Client: The target is oncomodulin-1-like, from Elasmobranchii: MQVLLATALDSVDHERITMKITDFLAAGDVAAALAECKDPGSFQLKKFCKTSGLAKKSVKEIEQIFAILDDNKSGFIEKSELRSFLQYFVPQARKLSDSEMDSFVSAGDADGDGKINLSEFQNLLTT
The starting minibinder is: MSEEERRRRRRRFLRSFSVQAYYILLEGEAENKEERLDRLGEEYIREGSPDARRRLRRAVALFRRGIRTGDERYAREAERLLEQ

Folding the sequences together gives this model.
């Protein structure tokens, strides 16, 4: 059973350990937010957060979402992680453009280090 | 694996489908929406438990009707069904 459990756990760990941002959001809200910014260059973070419901999440929920986005556990969301931001919601979504990534980082990067920490991320997501 | 944990995994699995199906429905002028929905549904039905498969088949039919009619109420009903 240990081998079988390890195999099943390995498959299940991918799904269960990898919490998804959509676990926190209504499917229709996410889909509407993605539809609003489907055209390259049309992504606006504050509008996306309002439509998707991200702006209304608690501090604890935002911490969990940040952990999902902080793929390498550096304590920061780095530019490479932002390129795929929309794909965390739906795998078929487009990548952010360079200008959209720059706008995202500029909005959150109070320290000017090119990265977004948890505190900056919480400020970005809330109104 | 506990029964509660199986239920949580099934719910996450079904929600993943729901977001993607809803995304297809809400795309503006996009070709082959029904074909893409059906392909997505087949992928999830193949992987699902018997209960998940029954819910998925009903949800796919509802999302398809939403696409055909332009009536988002069918998508909301599909989402409700998958969240039970």
């Amino acid at each position: 059973m240990q081998v079988l459990l390890a195999t099943a756990l390995d498959s299940v760990d991918h799904e269960r350990i990898t919490m998804k941002i959509t676990d926190f959001l209504a499917a229709g809200d996410v889909a509407a937010a993605l539809a609003e910014c489907k055209d390259p260059g049309s992504f606006q973070l504050k509008k996306f957060c309002k439509t998707s419901g991200l702006a209304k999440k608690s501090v604890k929920e935002i911490e969990q979402i940040f952990a999902i986005l902080d793929d390498n556990k550096s304590g920061f969301i780095e530019k490479s992680e932002l390129r795929s931001f929309l794909q965390y919601f739906v795998p078929q979504a487009r990548k952010l453009s360079d200008s959209e990534m720059d706008s995202f980082v500029s909005a959150g990067d109070a320290d000017g280090d090119g990265k977004i920490n948890l505190s900056e991320f919480q400020n970005l997501l809330t109104t | 694996m506990s029964e509660e944990e199986r239920r949580r995994r099934r719910r996450r699995f079904l929600r993943s489908f729901s977001v993607q199906a809803y995304y297809i429905l809400l795309e503006g002028e996009a070709e082959n929406k029904e074909e893409r929905l059906d392909r997505l549904g087949e992928e999830y039905i193949r992987e699902g438990s018997p209960d998940a498969r029954r819910r998925l088949r009903r949800a796919v039919a509802l999302f398809r009707r939403g696409i055909r009619t332009g009536d988002e109420r069918y998508a909301r009903e599909a989402e409700r069904l998958l969240e039970q």

Consultant: All structures and binding effects here are computed, and would need confirming by experiment.

Client: What do Q20T and Y22F do in the binder's first helix?

Consultant: Q20 lies against target P91 and hydrogen-bonds to target Q92, while Y22 covers target A27, G28 and A31. This variant scores below the starting design, which remains the template. The binder shifts, and F22 keeps those partners, but T20 only grazes target V90 and Q92, perhaps because threonine is too short.

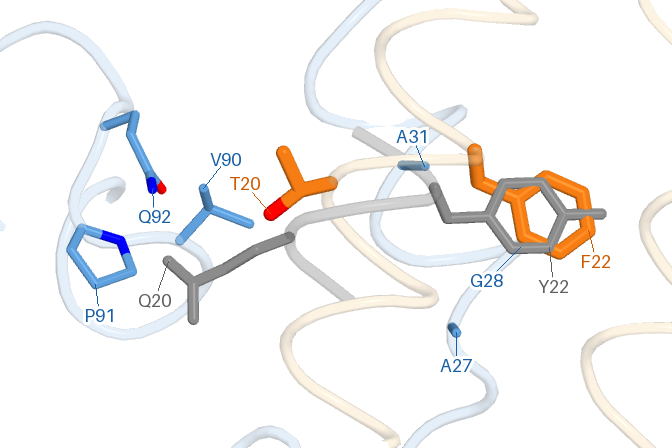
Q20T and Y22F near target A27, A31, P91 and Q92, with old side chains gray, new ones orange and target residues blue. Each close-up shows one of several predicted models, with close polar atoms joined by dashes; the text goes by what most predictions agree on, which may be fewer bonds.

Client: What about R12F with L26D?

Consultant: In that helix, R12 forms a salt bridge with target D23, and L26 rests on target A31 and A32. The pair is predicted to be strongly deleterious, with no reliable binding mode. Losing the bridge or pressing a charge against alanines could each be responsible.

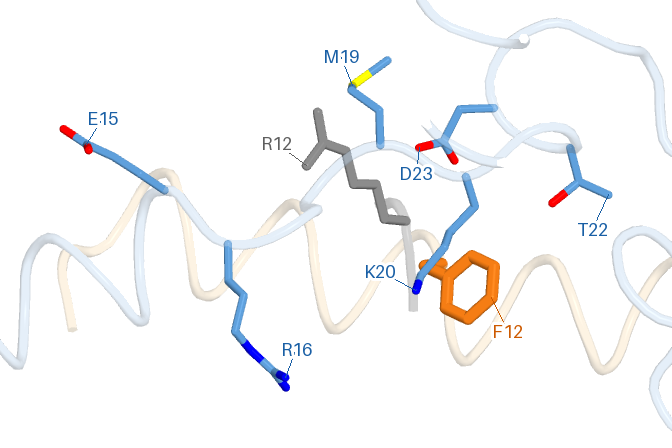
R12F near target M19 and D23.

Client: And V19A?

Consultant: V19, also in the first helix, contacts target T22, A27 and V30. The modelled interface improves, and V19A enters the template. Alanine touches only target A27, so branched valine may have been crowding this spot.

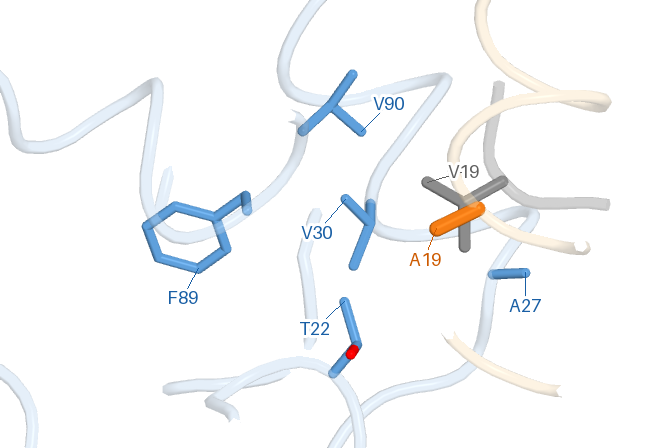
V19A near target T22, A27 and V30.

Client: How does Y22F fare with Y23N?

Consultant: Y22 covers the target's A27–A31 patch, and Y23 meets target L34, V90 and Q92. The variant scores far below the template and has no dependable pose. Small, polar asparagine probably covers leucine and valine poorly, though its effect is not isolated.

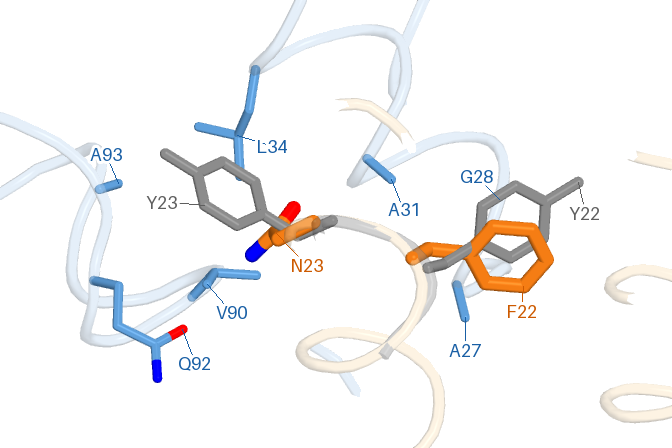
Y22F and Y23N, overlaid on the earlier pose, near target A31, L34 and V90.

Client: What happens with R15Y?

Consultant: R15, on the first helix, hydrogen-bonds to the backbone of target D23. The modelled interface deteriorates sharply, leaving the binder's placement uncertain. Rigid tyrosine presumably cannot reproduce arginine's flexible reach to that backbone.

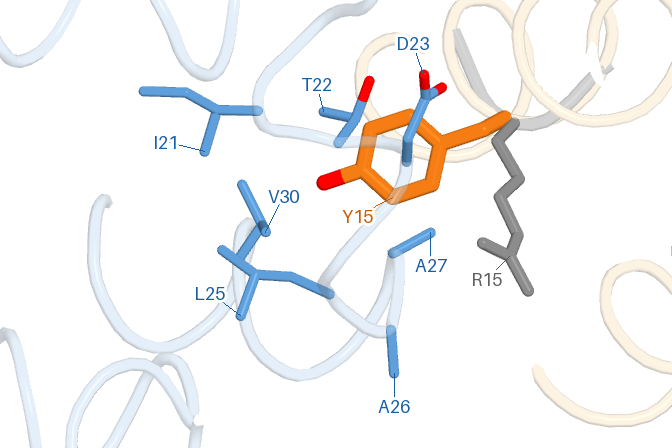
R15Y, overlaid on the earlier pose, near target T22, D23 and L25.

Client: And F13Y together with E47G?

Consultant: F13, in the first helix, has no stable target contact, and E47, in the second, only brushes target S11 and H14. The pair is predicted to be beneficial, and both mutations join the template. Neither new residue makes a lasting contact, although binder R9 gains a hydrogen bond to the backbone of target V12. The contacts do not reveal which mutation helps.

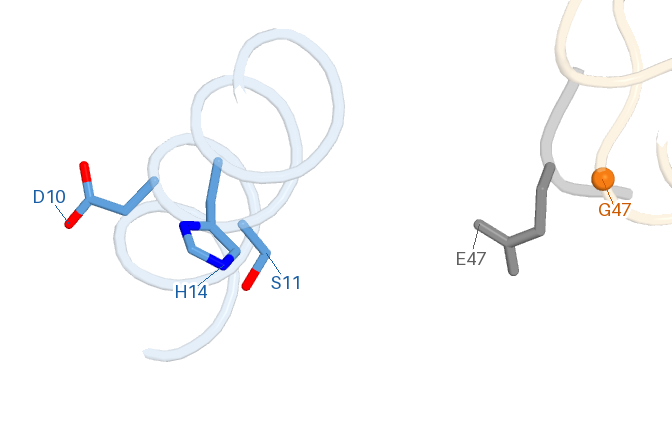
E47G near target D10, S11 and H14.

Client: What about S16Q with Y22F?

Consultant: S16, on the first helix, skims target K20 and T22, while Y22 sits on target G28 and A31. This variant scores well below the template. Q16 leans on target K20 and F22 adds target A27, but binder R9 loses its contacts with target V12 and R16, which may outweigh those gains.

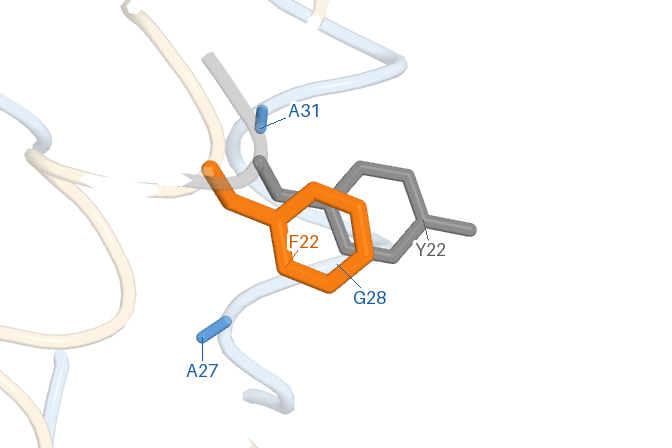
Y22F near target A27, G28 and A31.

Client: And Y22F alone?

Consultant: Y22 again starts on target G28 and A31. Removing its hydroxyl is predicted to be deleterious. The ring still covers both, plus target A27, while binder R9 loses its backbone hydrogen bond. Tyrosine appears preferred, but the local contacts do not explain why.

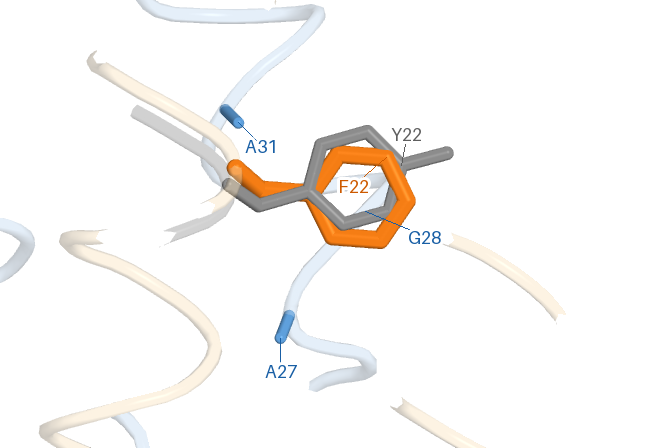
Y22F alone near target A27, G28 and A31.

Client: What do R12Y and G28A do?

Consultant: R12 lies against target D23, and binder G28, in a loop, has no regular partner. The modelled interface deteriorates markedly. Y12 still meets target D23 and the new alanine grazes target K38, but binder R9 leaves target V12 and R16. Losing a positive charge beside aspartate, or the loop's glycine flexibility, could be the cost.

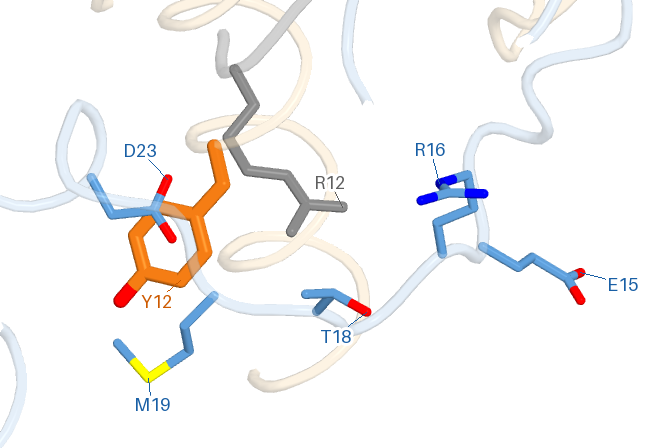
R12Y near target M19 and D23.

Client: How about R15V with E79Q?

Consultant: R15 bonds to the backbone of target D23, and E79, in the fourth helix, to that of target A27 and G28. The variant scores far below the template, with no trustworthy pose. Valine's side chain cannot hydrogen-bond, and glutamine accepts hydrogen bonds less strongly than glutamate, so either may contribute.

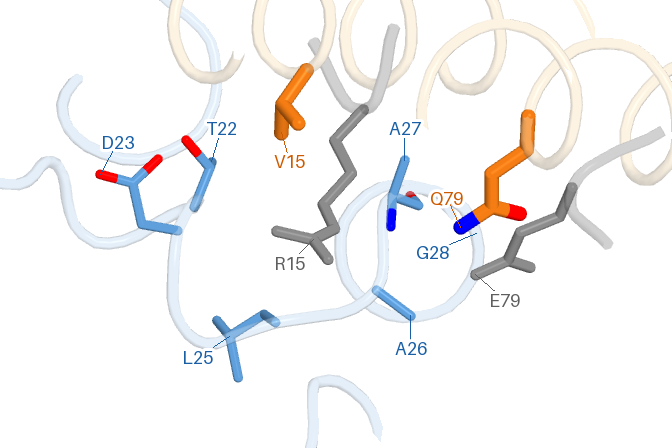
R15V and E79Q near target D23, A27 and G28.

Client: And A19V with Y22T?

Consultant: A19 touches target A27, and Y22 lies over target G28 and A31. Together the mutations are predicted to be highly deleterious, and no convincing complex emerges. They restore the previously disfavored valine and remove a ring that probably suits this flat patch.

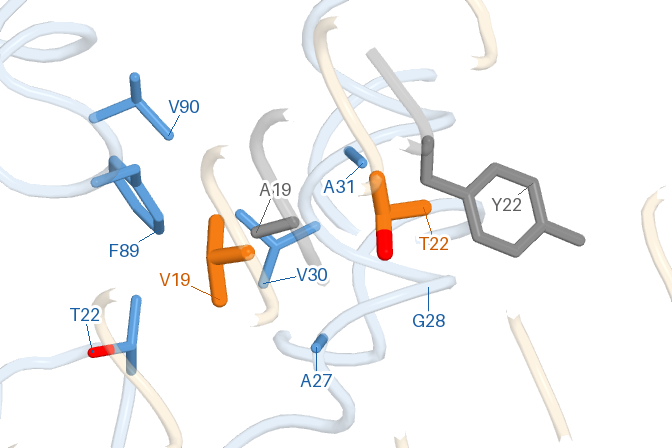
A19V and Y22T near target A27, G28, V30 and A31.

Client: What does S16Q do by itself?

Consultant: S16 has only glancing contact with target K20 and T22. The variant scores below the template. Glutamine reaches target K20 and hydrogen-bonds to the backbone of target T18, but binder R9 loses its bond to target V12, possibly an unfavorable trade.

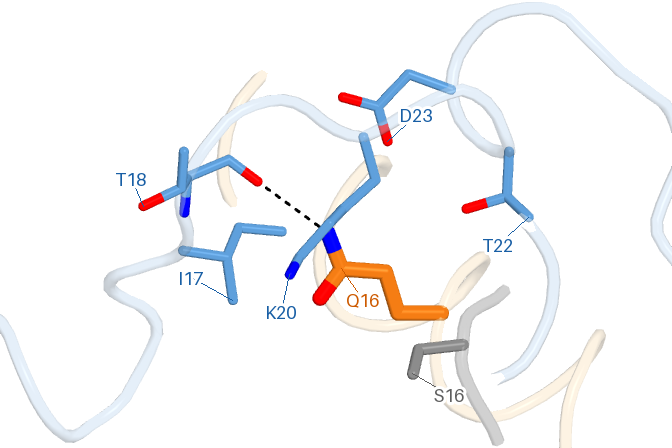
S16Q near target T18, K20 and T22.

Client: And Q20T by itself?

Consultant: Q20 rests on target V90 and P91 and hydrogen-bonds to target Q92. The modelled interface deteriorates severely, and the binder has no well-defined position. Short, branched threonine probably cannot span this target loop.

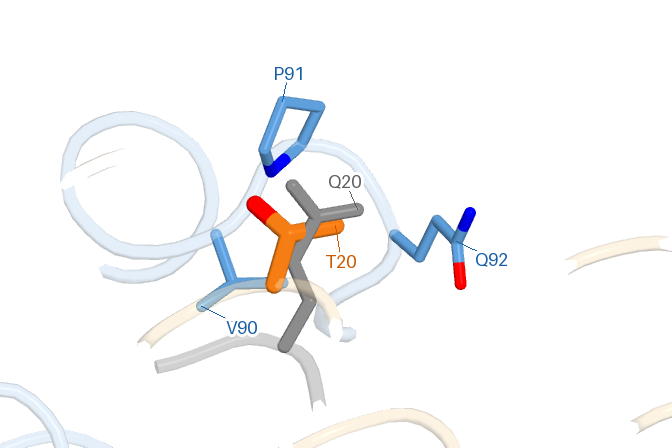
Q20T near target V90, P91 and Q92.

Client: What about S18D with G28R?

Consultant: S18, on the first helix, just brushes target A27, and binder G28 has no consistent contact. The variant falls far below the template in score and yields no reliable pose. The sparse original contacts leave this unexplained, though both mutations add bulk and charge.

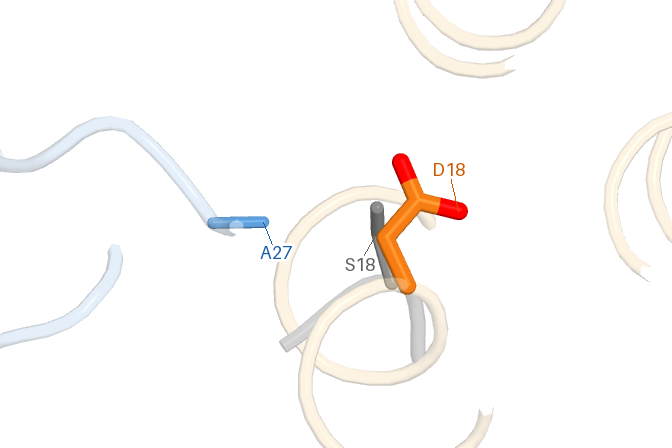
S18D, overlaid on the earlier pose, near target A27.

Client: And R9Y with S18F?

Consultant: R9, early in the first helix, contacts target V12, bonds to its backbone and lies against the like-charged target R16. S18 grazes target A27. The prediction is strongly deleterious, without a credible binding mode. Losing arginine's hydrogen bond or crowding position 18 might explain it.

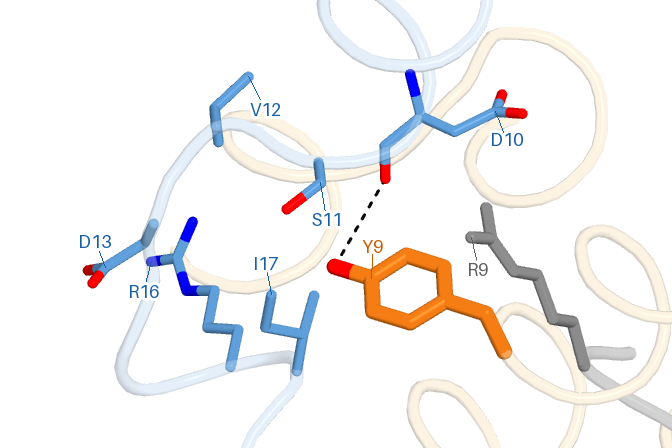
R9Y near target V12, D13 and R16.

Client: How does S16Q fare with Q20E?

Consultant: S16 skims target K20 and T22, while Q20 holds the target's V90–Q92 loop. This variant scores above the template and replaces it. E20 keeps glutamine's contacts, and Q16 now meets target I17 and hydrogen-bonds to target T22 and the backbone of F89. Binder R10 gains a salt bridge with target E15, although binder R9 and R15 lose backbone bonds. Since S16Q alone is predicted to be deleterious, E20 may help glutamine settle differently, but there is no variant with Q20E alone.

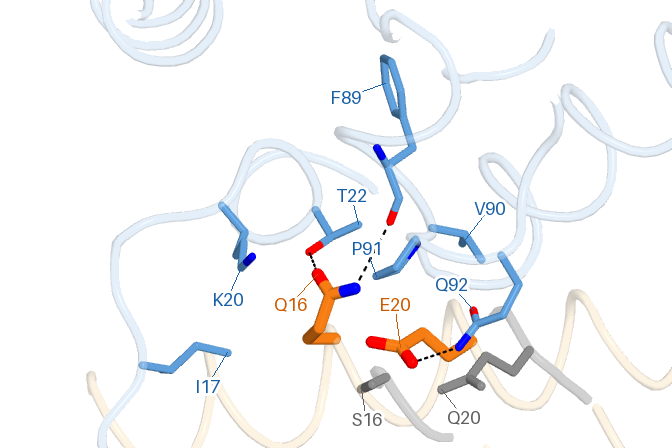
S16Q and Q20E near target I17, T22, F89 and Q92.

Client: Which design is best overall?

Consultant: That one, which carries F13Y, S16Q, V19A, Q20E and E47G and scores far above the start: MSEEERRRRRRRYLRQFSAEAYYILLEGEAENKEERLDRLGEEYIRGGSPDARRRLRRAVALFRRGIRTGDERYAREAERLLEQ

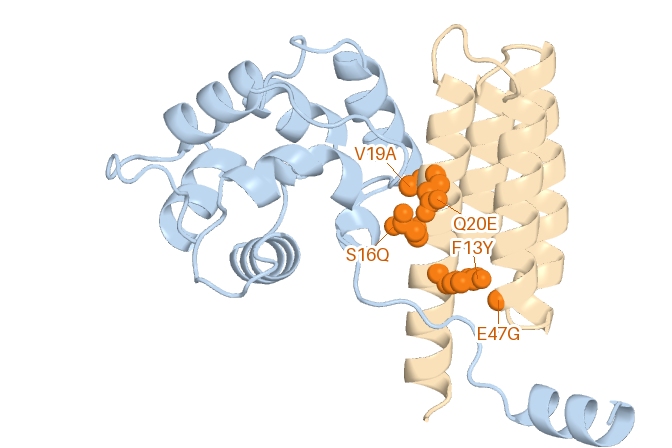
The final complex, with the target pale blue, the binder pale orange and side chains differing from the start as orange spheres.

Client: So what does this target want from a binder?

Consultant: The predictions favor a first helix with small A19 against target A27, tyrosine at 22 over target A27, G28 and A31, and a long polar residue at 20 reaching target V90–Q92. Binder Y23 and L26 cover nonpolar surface at target L34 and V90, and A31 and A32, respectively, though neither is mutated alone. Q16 is favored only alongside E20.

Polar contacts surround these. In the final model, binder R9, R10 and R12 form salt bridges with target D13, E15 and D23, respectively. Binder R15 bonds to the backbone of target T22 and L25, and binder E79 to that of target A27 and G28. Binder Y13, G47 and S49 gather around target E15.

Single mutations argue against tyrosine at binder position 15, valine at 19, threonine at 20 and phenylalanine at 22. Paired mutations suggest, less firmly, avoiding aromatics at 9 and 12, larger residues at 18 and 28, small polar ones at 22, 23 and 26, and loss of the charge at 79.